# Fitting a helical minibinder to the terminase subunit Nu1

A surface that mixes hydrocarbon with charge poses a chemical problem: a binder must push water aside while compensating any polar groups it buries. Here that surface is a largely helical site on Nu1, a subunit of the phage DNA packaging terminase, from Caloramator. All structures and binding outcomes below are computed, not measured.

Target sequence: MEKYVTAKKLAQILGITERRINQLVNEEKVLQRDANGKFELQKSVHDYYKYKFCKDEELDLTIEKAKHERAKREIAEIELAKLKNKMHDAEDIERVLTGMLINFRNRILAIPSKVAPKIIGQKSIAVINEILQQELYDALNELSEYDPEIFLEEGEKIEEEDVELVQENIESSSSSTEIKDK

Starting binder, 94 residues: SREERQYERLLAVLEAFREEVGDDPELADAARDAQDEVRDARDSPTQQQIAVAGFLQQRQIILTRRARTSSGEDALRGPRRLNRFTRAFVEVLR

Co-folded model of the target and the binder:
């Protein structure tokens, strides 16, 4: 039972580095050396743990406050979403989008088998192209019928006015060289 | 002609899509690639339709992957912004 210990021994007793002992003396002023450069053991152990408990409690409170603010923000975001639109789980959205992808791919992959009997013996390239174009159109049209907004929520729909506006912009930008019936 | 109208209208819808997705490099690149394929297929309405089908499939792959890593509202942002372009492509091909 030594009443006074070296910094090395004190560090060993406290389970910290000598560098940390020096910081506690010089920077944080928690520990004190005597005239011989040693530490009074009982006082130094008491002062270290008093400092440590206060600091750990302050850190814990800071972490809990941050968790509370995050939770409050998340709740407010959920309530805002409810006021504007239905909330959807990411898994439900992924399931719908995956089903659309699989269905569309399967429709495309089925085109060769569907078209082959229709073009056997056909000699007109124009007729063959029309058959292929119809099958491609049917697959694309089916994709448009699986509109994710229909399945995910009753919210925004493409308004007919918005569609017409897009078409008018397309036609005006592309029609400089075309002859129109009207 | 109707074929010339389809060609120009497909490029315009793809350009409108690029403007809509602006700063999204993945979706913008998919649309640019589709525009290049449509341009390469200037004389073939069938190949233009194939390019559109490829674009819509690539778009769906991107949106599906993002839904796996997004919150519910973030996963909806892509489909909500982009859904009307599928109908625009179908109308052009009509």
């Amino acid at each position: 039972m030594e009443k006074y210990v070296t910094a090395k021994k004190l560090a060993q007793i406290l389970g910290i580095t000598e560098r940390r002992i020096n910081q506690l003396v010089n920077e944080e002023k928690v520990l004190q050396r005597d005239a011989n450069g040693k530490f009074e053991l009982q006082k130094s152990v008491h002062d270290y743990y008093k400092y440590k408990f206060c600091k750990d409690e302050e850190l814990d409170l800071t972490i809990e406050k941050a968790k509370h603010e995050r939770a409050k923000r998340e709740i407010a975001e959920i309530e805002l979403a409810k006021l504007k639109n239905k909330m959807h789980d990411a898994e439900d959205i992924e399931r719908v989008l995956t089903g659309m992808l699989i269905n569309f791919r399967n429709r495309i992959l089925a085109i060769p088998s569907k078209v082959a009997p229709k073009i056997i013996g056909q000699k007109s390239i124009a007729v063959i192209n029309e058959i292929l174009q119809q099958e491609l159109y049917d697959a694309l049209n089916e994709l448009s019928e699986y509109d994710p907004e229909i399945f995910l929520e009753e919210g925004e729909k493409i308004e007919e006015e918005d569609v017409e506006l897009v078409q008018e912009n397309i036609e005006s930008s592309s029609s400089s060289t075309e002859i129109k019936d009207k | 002609s109707r074929e010339e109208r389809q060609y120009e209208r497909l490029l315009a819808v793809l350009e409108a899509f690029r403007e809509e997705v602006g700063d999204d490099p993945e979706l913008a690149d998919a649309a640019r690639d589709a525009q290049d394929e449509v341009r390469d297929a200037r004389d073939s309405p069938t190949q233009q339709q194939i390019a559109v089908a490829g674009f819509l499939q690539q778009r769906q792959i991107i949106l599906t992957r993002r839904a796996r890593t997004s919150s519910g509202e973030d996963a909806l942002r892509g489909p909500r912004r982009l859904n009307r372009f599928t109908r625009a492509f179908v109308e052009v091909l009509r």

Each mutant is made from, and compared with, the working design, meaning the best design so far.

## Helix 1 and the contact helices

Binder Arg9, in helix 1, only grazes target Ser174. Arg9Phe is predicted to weaken binding. No reliable arrangement of the complex emerges, and so faint an original contact does not explain why.

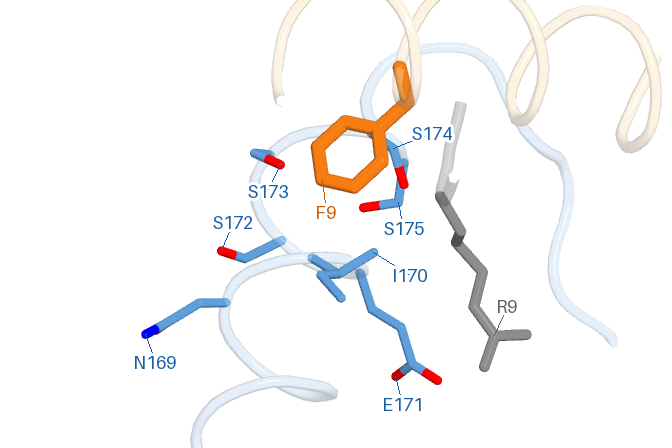
Arg9Phe on the earlier pose near target Ser174, with the old side chain gray, the new one orange and target residues blue. Here and below, any dashes link polar atoms that lie close in one sampled model; some don't hold up in repeat predictions, and the text doesn't count them.

Glu8Lys and Val90Pro come together. Binder Glu8 has no lasting target contact, whereas Val90, in helix 4, rests against target Tyr137, Leu140 and Asn141. The mutant comes out behind in the prediction and cannot be placed with confidence. Proline may disturb helix 4, though the charge reversal could also contribute.

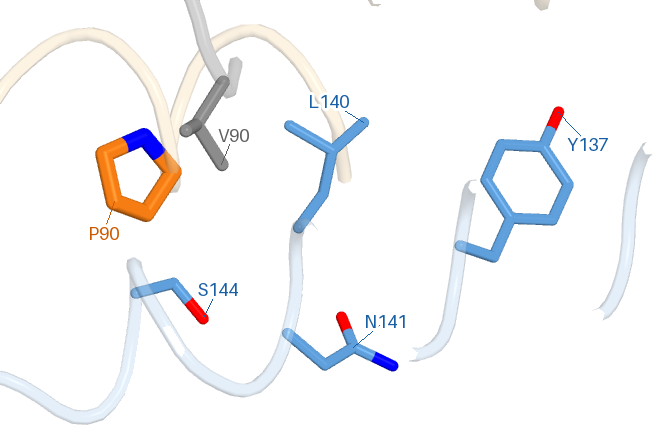
Val90Pro beside target Tyr137, Leu140, Asn141 and Ser144.

Ala67Pro replaces a helix 3 residue that touches target Glu94. The edit is predicted to be deleterious, and the binder's position becomes uncertain. Proline lacks the amide hydrogen used in helical hydrogen bonds, so backbone distortion is a likely cause.

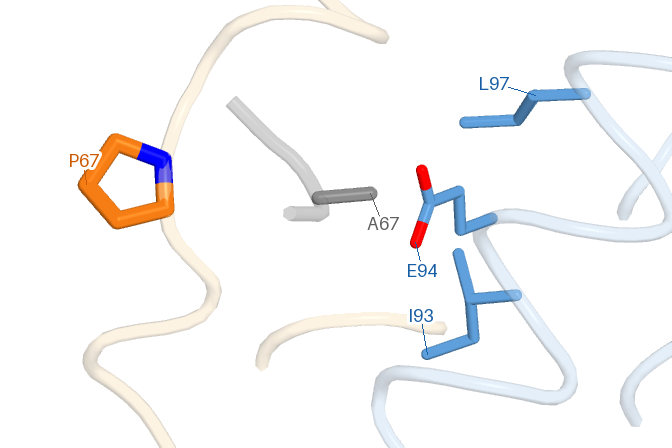
Ala67Pro on the earlier pose, with target Ile93, Glu94 and Leu97.

Binder Leu76, in helix 4, lies against target His88, Ile93 and Leu152. Leu76Arg is computed to be unfavorable, with no dependable binding geometry. A charge probably suits this largely nonpolar patch poorly. The starting sequence remains the working design.

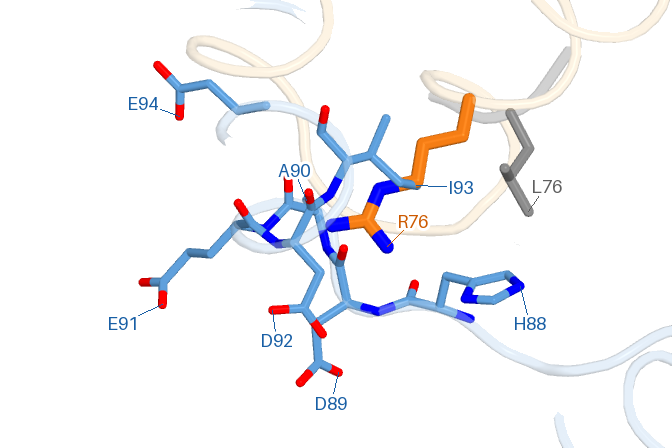
Leu76Arg on the earlier pose, with target His88 through Glu94.

## The face of helix 3

Thr64Ile alters a binder residue that contacts target Leu97 and Thr98. It is predicted to strengthen binding greatly and enters the working design. The binder shifts, and Ile64 additionally reaches target Glu94, Leu101 and Ile170. Binder Gln49 gains a hydrogen bond to the backbone of target Gln133, while binder Ile61 leaves target Leu101. Isoleucine keeps threonine's branching but trades its hydroxyl for more hydrocarbon, which probably covers the target's leucines better.

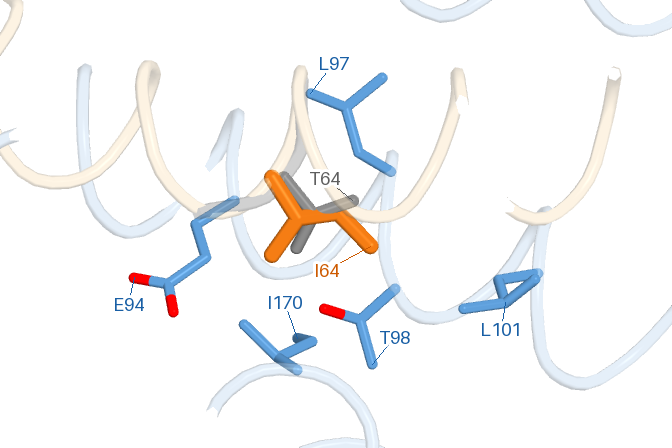
Thr64Ile in the new pose, among target Glu94, Leu97, Thr98, Leu101 and Ile170.

Ile64Ala reduces that same side chain, which spans target Glu94 to Leu101, to a methyl group. This mutant is expected to be a much weaker binder. Ala64 touches only target Leu97, and the pose moves. Binder Gln49 loses its backbone hydrogen bond, although binder Ile50 and Ile61 regain packing. Since alanine is also nonpolar, the position seems to need bulk as well as hydrophobicity. Ile64 stays.

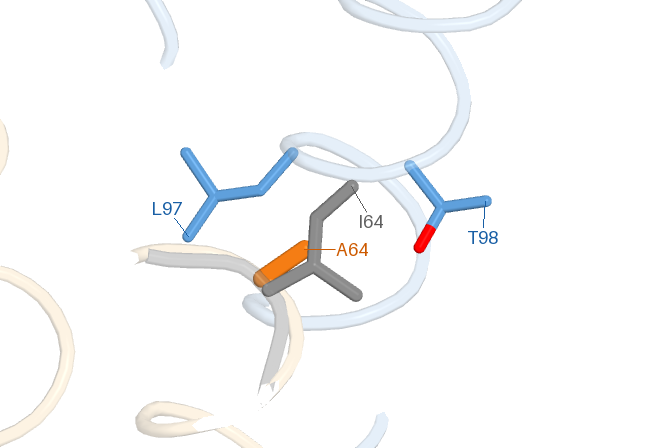
Ile64Ala in the new pose, with target Leu97 and Thr98.

In the working design, binder Gln57 touches target Leu101 and hydrogen bonds to target Arg105. Gln57Asp is predicted to be beneficial and is carried forward. Asp57 keeps the leucine contact and forms a salt bridge with the arginine. A carboxylate likely complements that positive charge better than a neutral amide does.

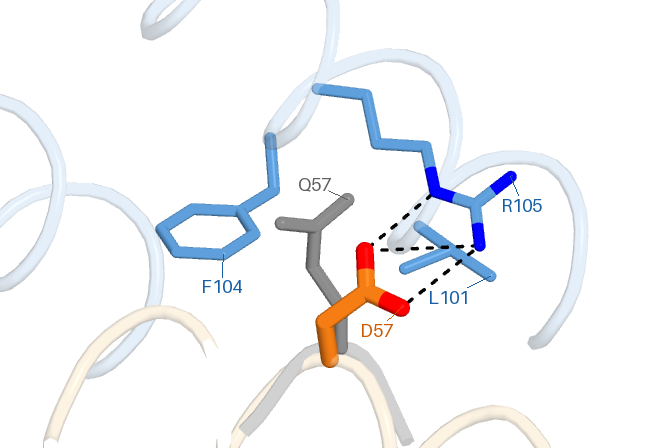
Gln57Asp with target Leu101, Phe104 and Arg105.

Binder Gln49 lies along target Gln133 and Leu136 and hydrogen bonds to the former's backbone. Gln49Leu comes out behind in the prediction. Leucine keeps both neighbors but cannot make the hydrogen bond, which plausibly accounts for the loss. Binder Ile64 also parts from target Glu94.

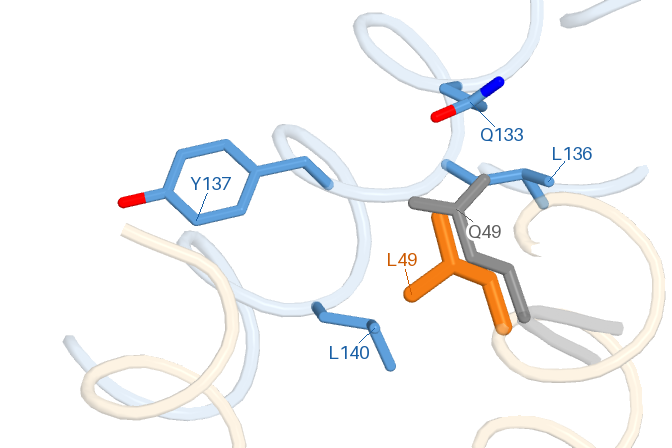
Gln49Leu with target Gln133, Leu136, Tyr137 and Leu140.

Gln49Arg replaces the same glutamine, this time alongside Pro45Leu, at a binder residue that just brushes target Gln133. The pair is computed to be strongly unfavorable and yields no trustworthy pose. Arginine may fail to reproduce glutamine's hydrogen bond, but its effect cannot be separated from that of removing the proline.

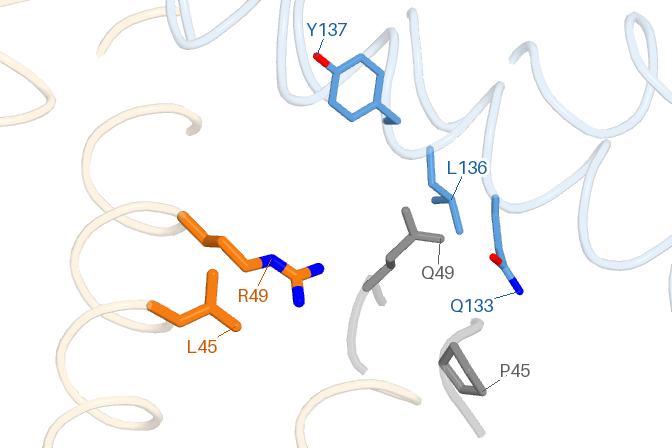
Gln49Arg and Pro45Leu on the earlier pose, near target Gln133, Leu136 and Tyr137.

The next mutant combines Ile50Leu and Gln60Met. Binder Ile50 scarcely reaches target Leu136, while binder Gln60 touches target Leu101 and hydrogen bonds to the backbone of target Leu97. The mutant comes out ahead in the prediction, and both edits join the working design.

Leu50 now sits against target Leu136, and Met60 nestles among target Met100, Leu101, Phe104 and Leu143. As the pose shifts, binder Leu63, Leu76 and Pro79 meet target Leu97, Leu152 and Phe151, respectively, while binder Ala75 and Leu76 leave target Ile93. Methionine's flexible, nonpolar chain plausibly repays the lost hydrogen bond, but neither edit is tested alone.

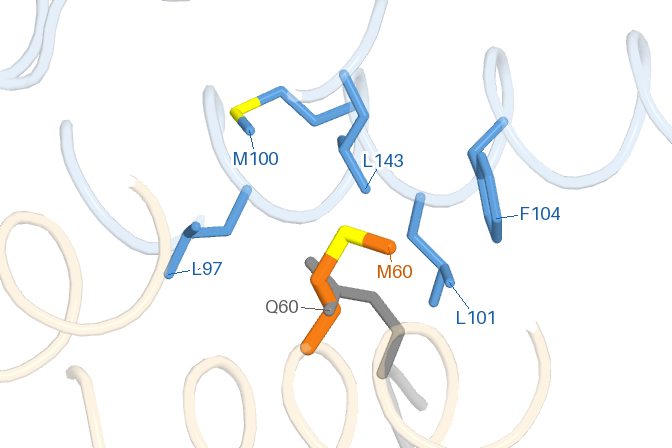
Gln60Met among target Leu97, Met100, Leu101, Phe104 and Leu143.

## Where helices 3 and 4 meet the target

Leu63Ser is paired with Arg80Ala. Binder Leu63 contacts target Leu97, and binder Arg80 leans on target Pro148 and forms a salt bridge with target Glu149. The pair is predicted to be neutral and is not kept. Both shorter side chains retain only glancing contacts. In the shifted pose, binder Gln47 gains hydrogen bonds to target Tyr48 and the Leu14 backbone, while binder Thr46 loses its bond to target Asn129. Gains may offset losses.

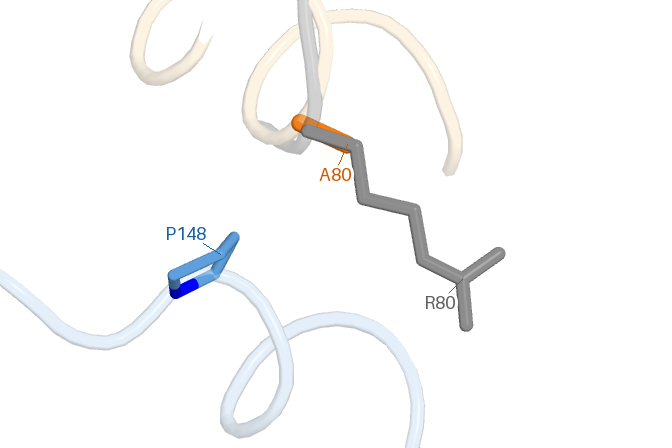
Arg80Ala in the new pose, beside target Pro148.

Arg80Ala returns with Ala67Asn, at the binder position adjoining target Glu94. Predicted binding is about the same, and the working design stands. The salt bridge is again absent, but Asn67 touches target Ile93 and hydrogen bonds to the backbone of target Ala90. The binder moves, bringing its Gln47 to target Leu14, Gly15 and Tyr48. Tolerance of asparagine in this pair suggests that proline's earlier penalty concerns the backbone.

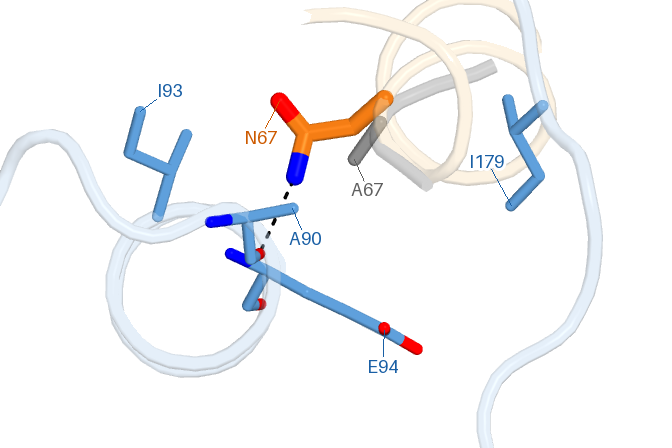
Ala67Asn in the new pose, near target Ala90, Ile93 and Glu94.

Binder Leu76 now rests on target Phe151 and Leu152. Leu76Ile comes out level in the prediction and is set aside. Isoleucine keeps both partners despite a change in pose, presumably because, unlike arginine, it preserves nonpolar character and size.

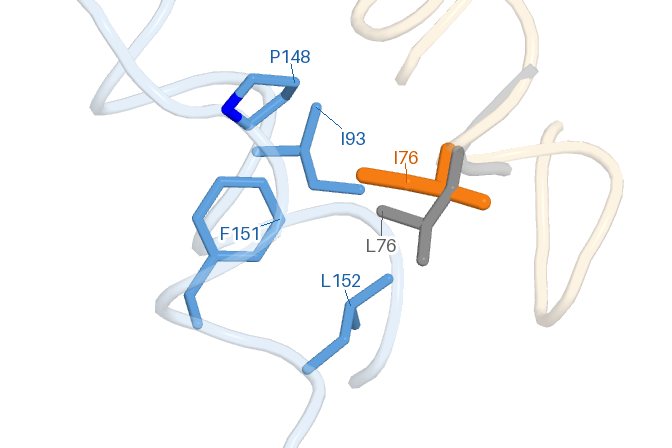
Leu76Ile in the new pose, with target Ile93, Pro148, Phe151 and Leu152.

## Loops and flanking helical positions

Binder Val13, in helix 1, has no persistent target contact in the working design. Val13Ile is predicted to be neutral and is not adopted. The pose moves, but isoleucine likewise finds no steady partner, so its extra carbon apparently adds little.

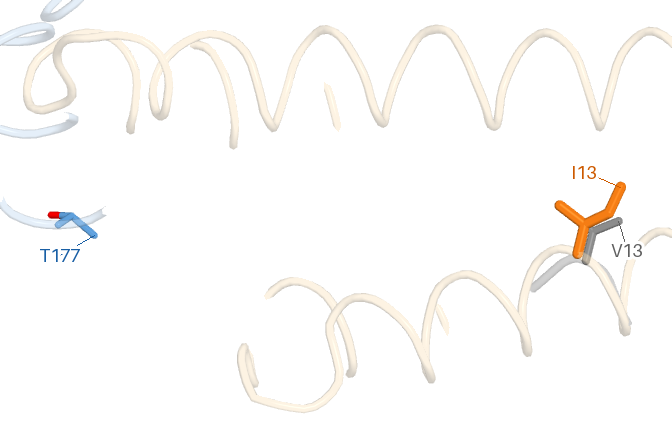
Val13Ile with target Thr177.

Ser71Thr changes a binder loop residue that also lacks a regular partner. Computed binding is essentially unchanged, and serine stays. Threonine makes no lasting contact either, suggesting that this position lies outside the interface.

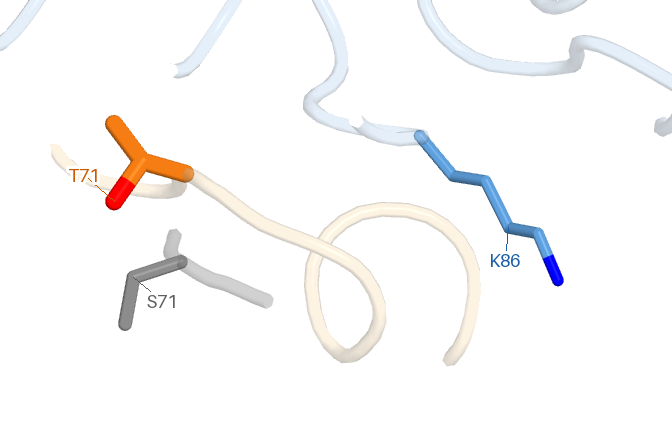
Ser71Thr with target Lys86.

Arg68Tyr and Arg84Asn are made together. Binder Arg68, in helix 3, lies against target Glu94, while binder Arg84, in helix 4, now has no stable target contact. The mutant is expected to be a far weaker binder, and its placement is unresolved. Losing positive charge near the target's glutamate may matter, as may effects on the binder's fold, but neither edit can be singled out.

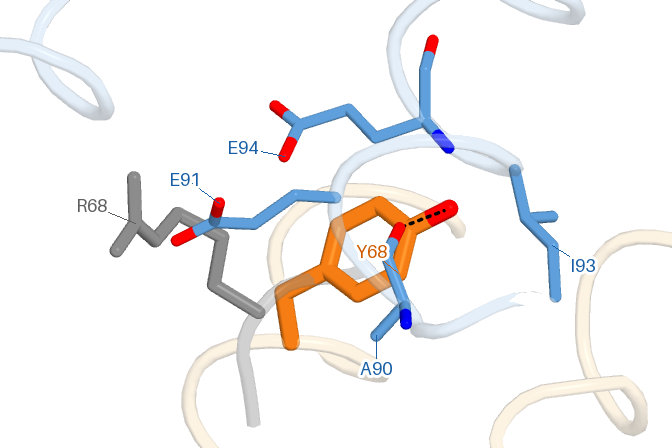
Arg68Tyr near target Ala90, Glu91, Ile93 and Glu94.

Binder Ser44 sits in a loop without consistently touching the target. Ser44Glu leaves predicted binding about where it was and is not retained. Glu44 meets target Gly15. Binder Glu37 forms a salt bridge with target Lys52, and binder Gln47 and Leu50 engage target Tyr48 and Tyr49, but binder Thr46 loses its hydrogen bond to target Asn129. Added contacts evidently need not yield a net gain.

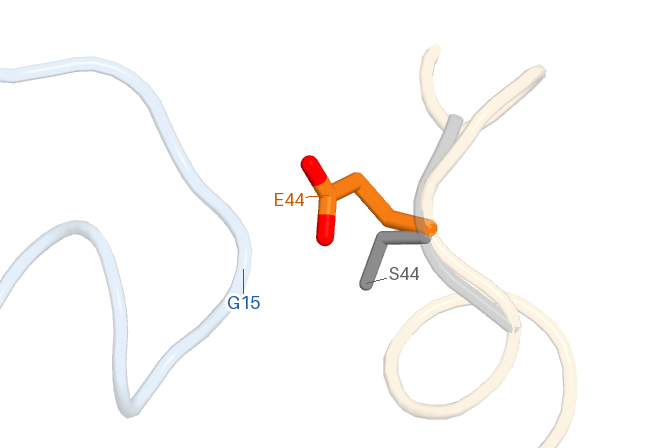
Ser44Glu in the new pose, beside target Gly15.

The binder's C-terminal Arg94 contacts target Tyr137. Arg94Val is computed to be neutral and is not kept. Valine holds that contact, while the pose shifts and binder Gln49 loses its bond to the target Gln133 backbone. Packing here seems not to require a charge, and that hydrogen bond appears dispensable in some poses.

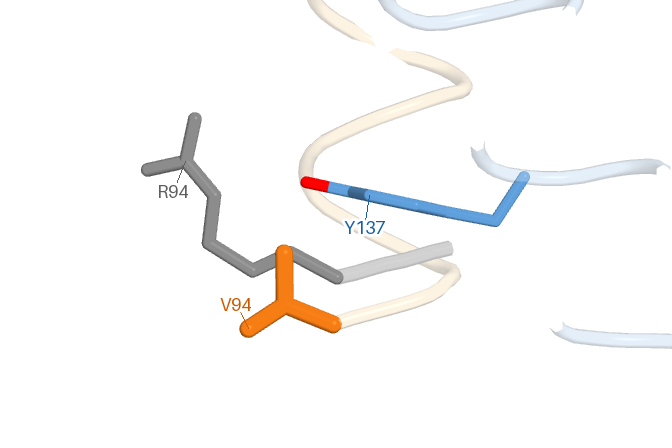
Arg94Val beside target Tyr137.

## The interface as a whole

The best design overall carries Ile50Leu, Gln57Asp, Gln60Met and Thr64Ile. It is predicted to bind far more strongly than the starting design, with a confidently modelled interface.

Final sequence: SREERQYERLLAVLEAFREEVGDDPELADAARDAQDEVRDARDSPTQQQLAVAGFLDQRMIILIRRARTSSGEDALRGPRRLNRFTRAFVEVLR

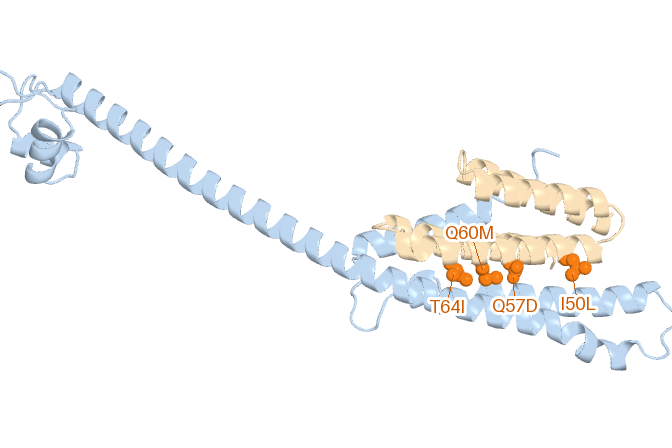
The final complex, with the target pale blue, the binder pale orange and side chains that differ from the start as orange spheres.

The predictions favor substantial nonpolar side chains on binder helix 3, facing target Leu97, Leu101, Phe104 and Leu136. Binder Ile64 is the clearest case, with Met60 and Leu50 supported as a pair. Beside them, the favored polar residues are aspartate at binder position 57, opposite target Arg105, and glutamine at 49, near the target Gln133 backbone. On helix 4, leucine or isoleucine at 76 suits target Phe151 and Leu152, while binder Val90 covers target Tyr137 and Leu140.

The predictions disfavor a small or polar residue at binder position 64, leucine at 49, arginine at 76, phenylalanine at 9 and proline at 67. Paired edits also argue, less specifically, against proline at 90, arginine at 49, and replacing Arg68 and Arg84 together.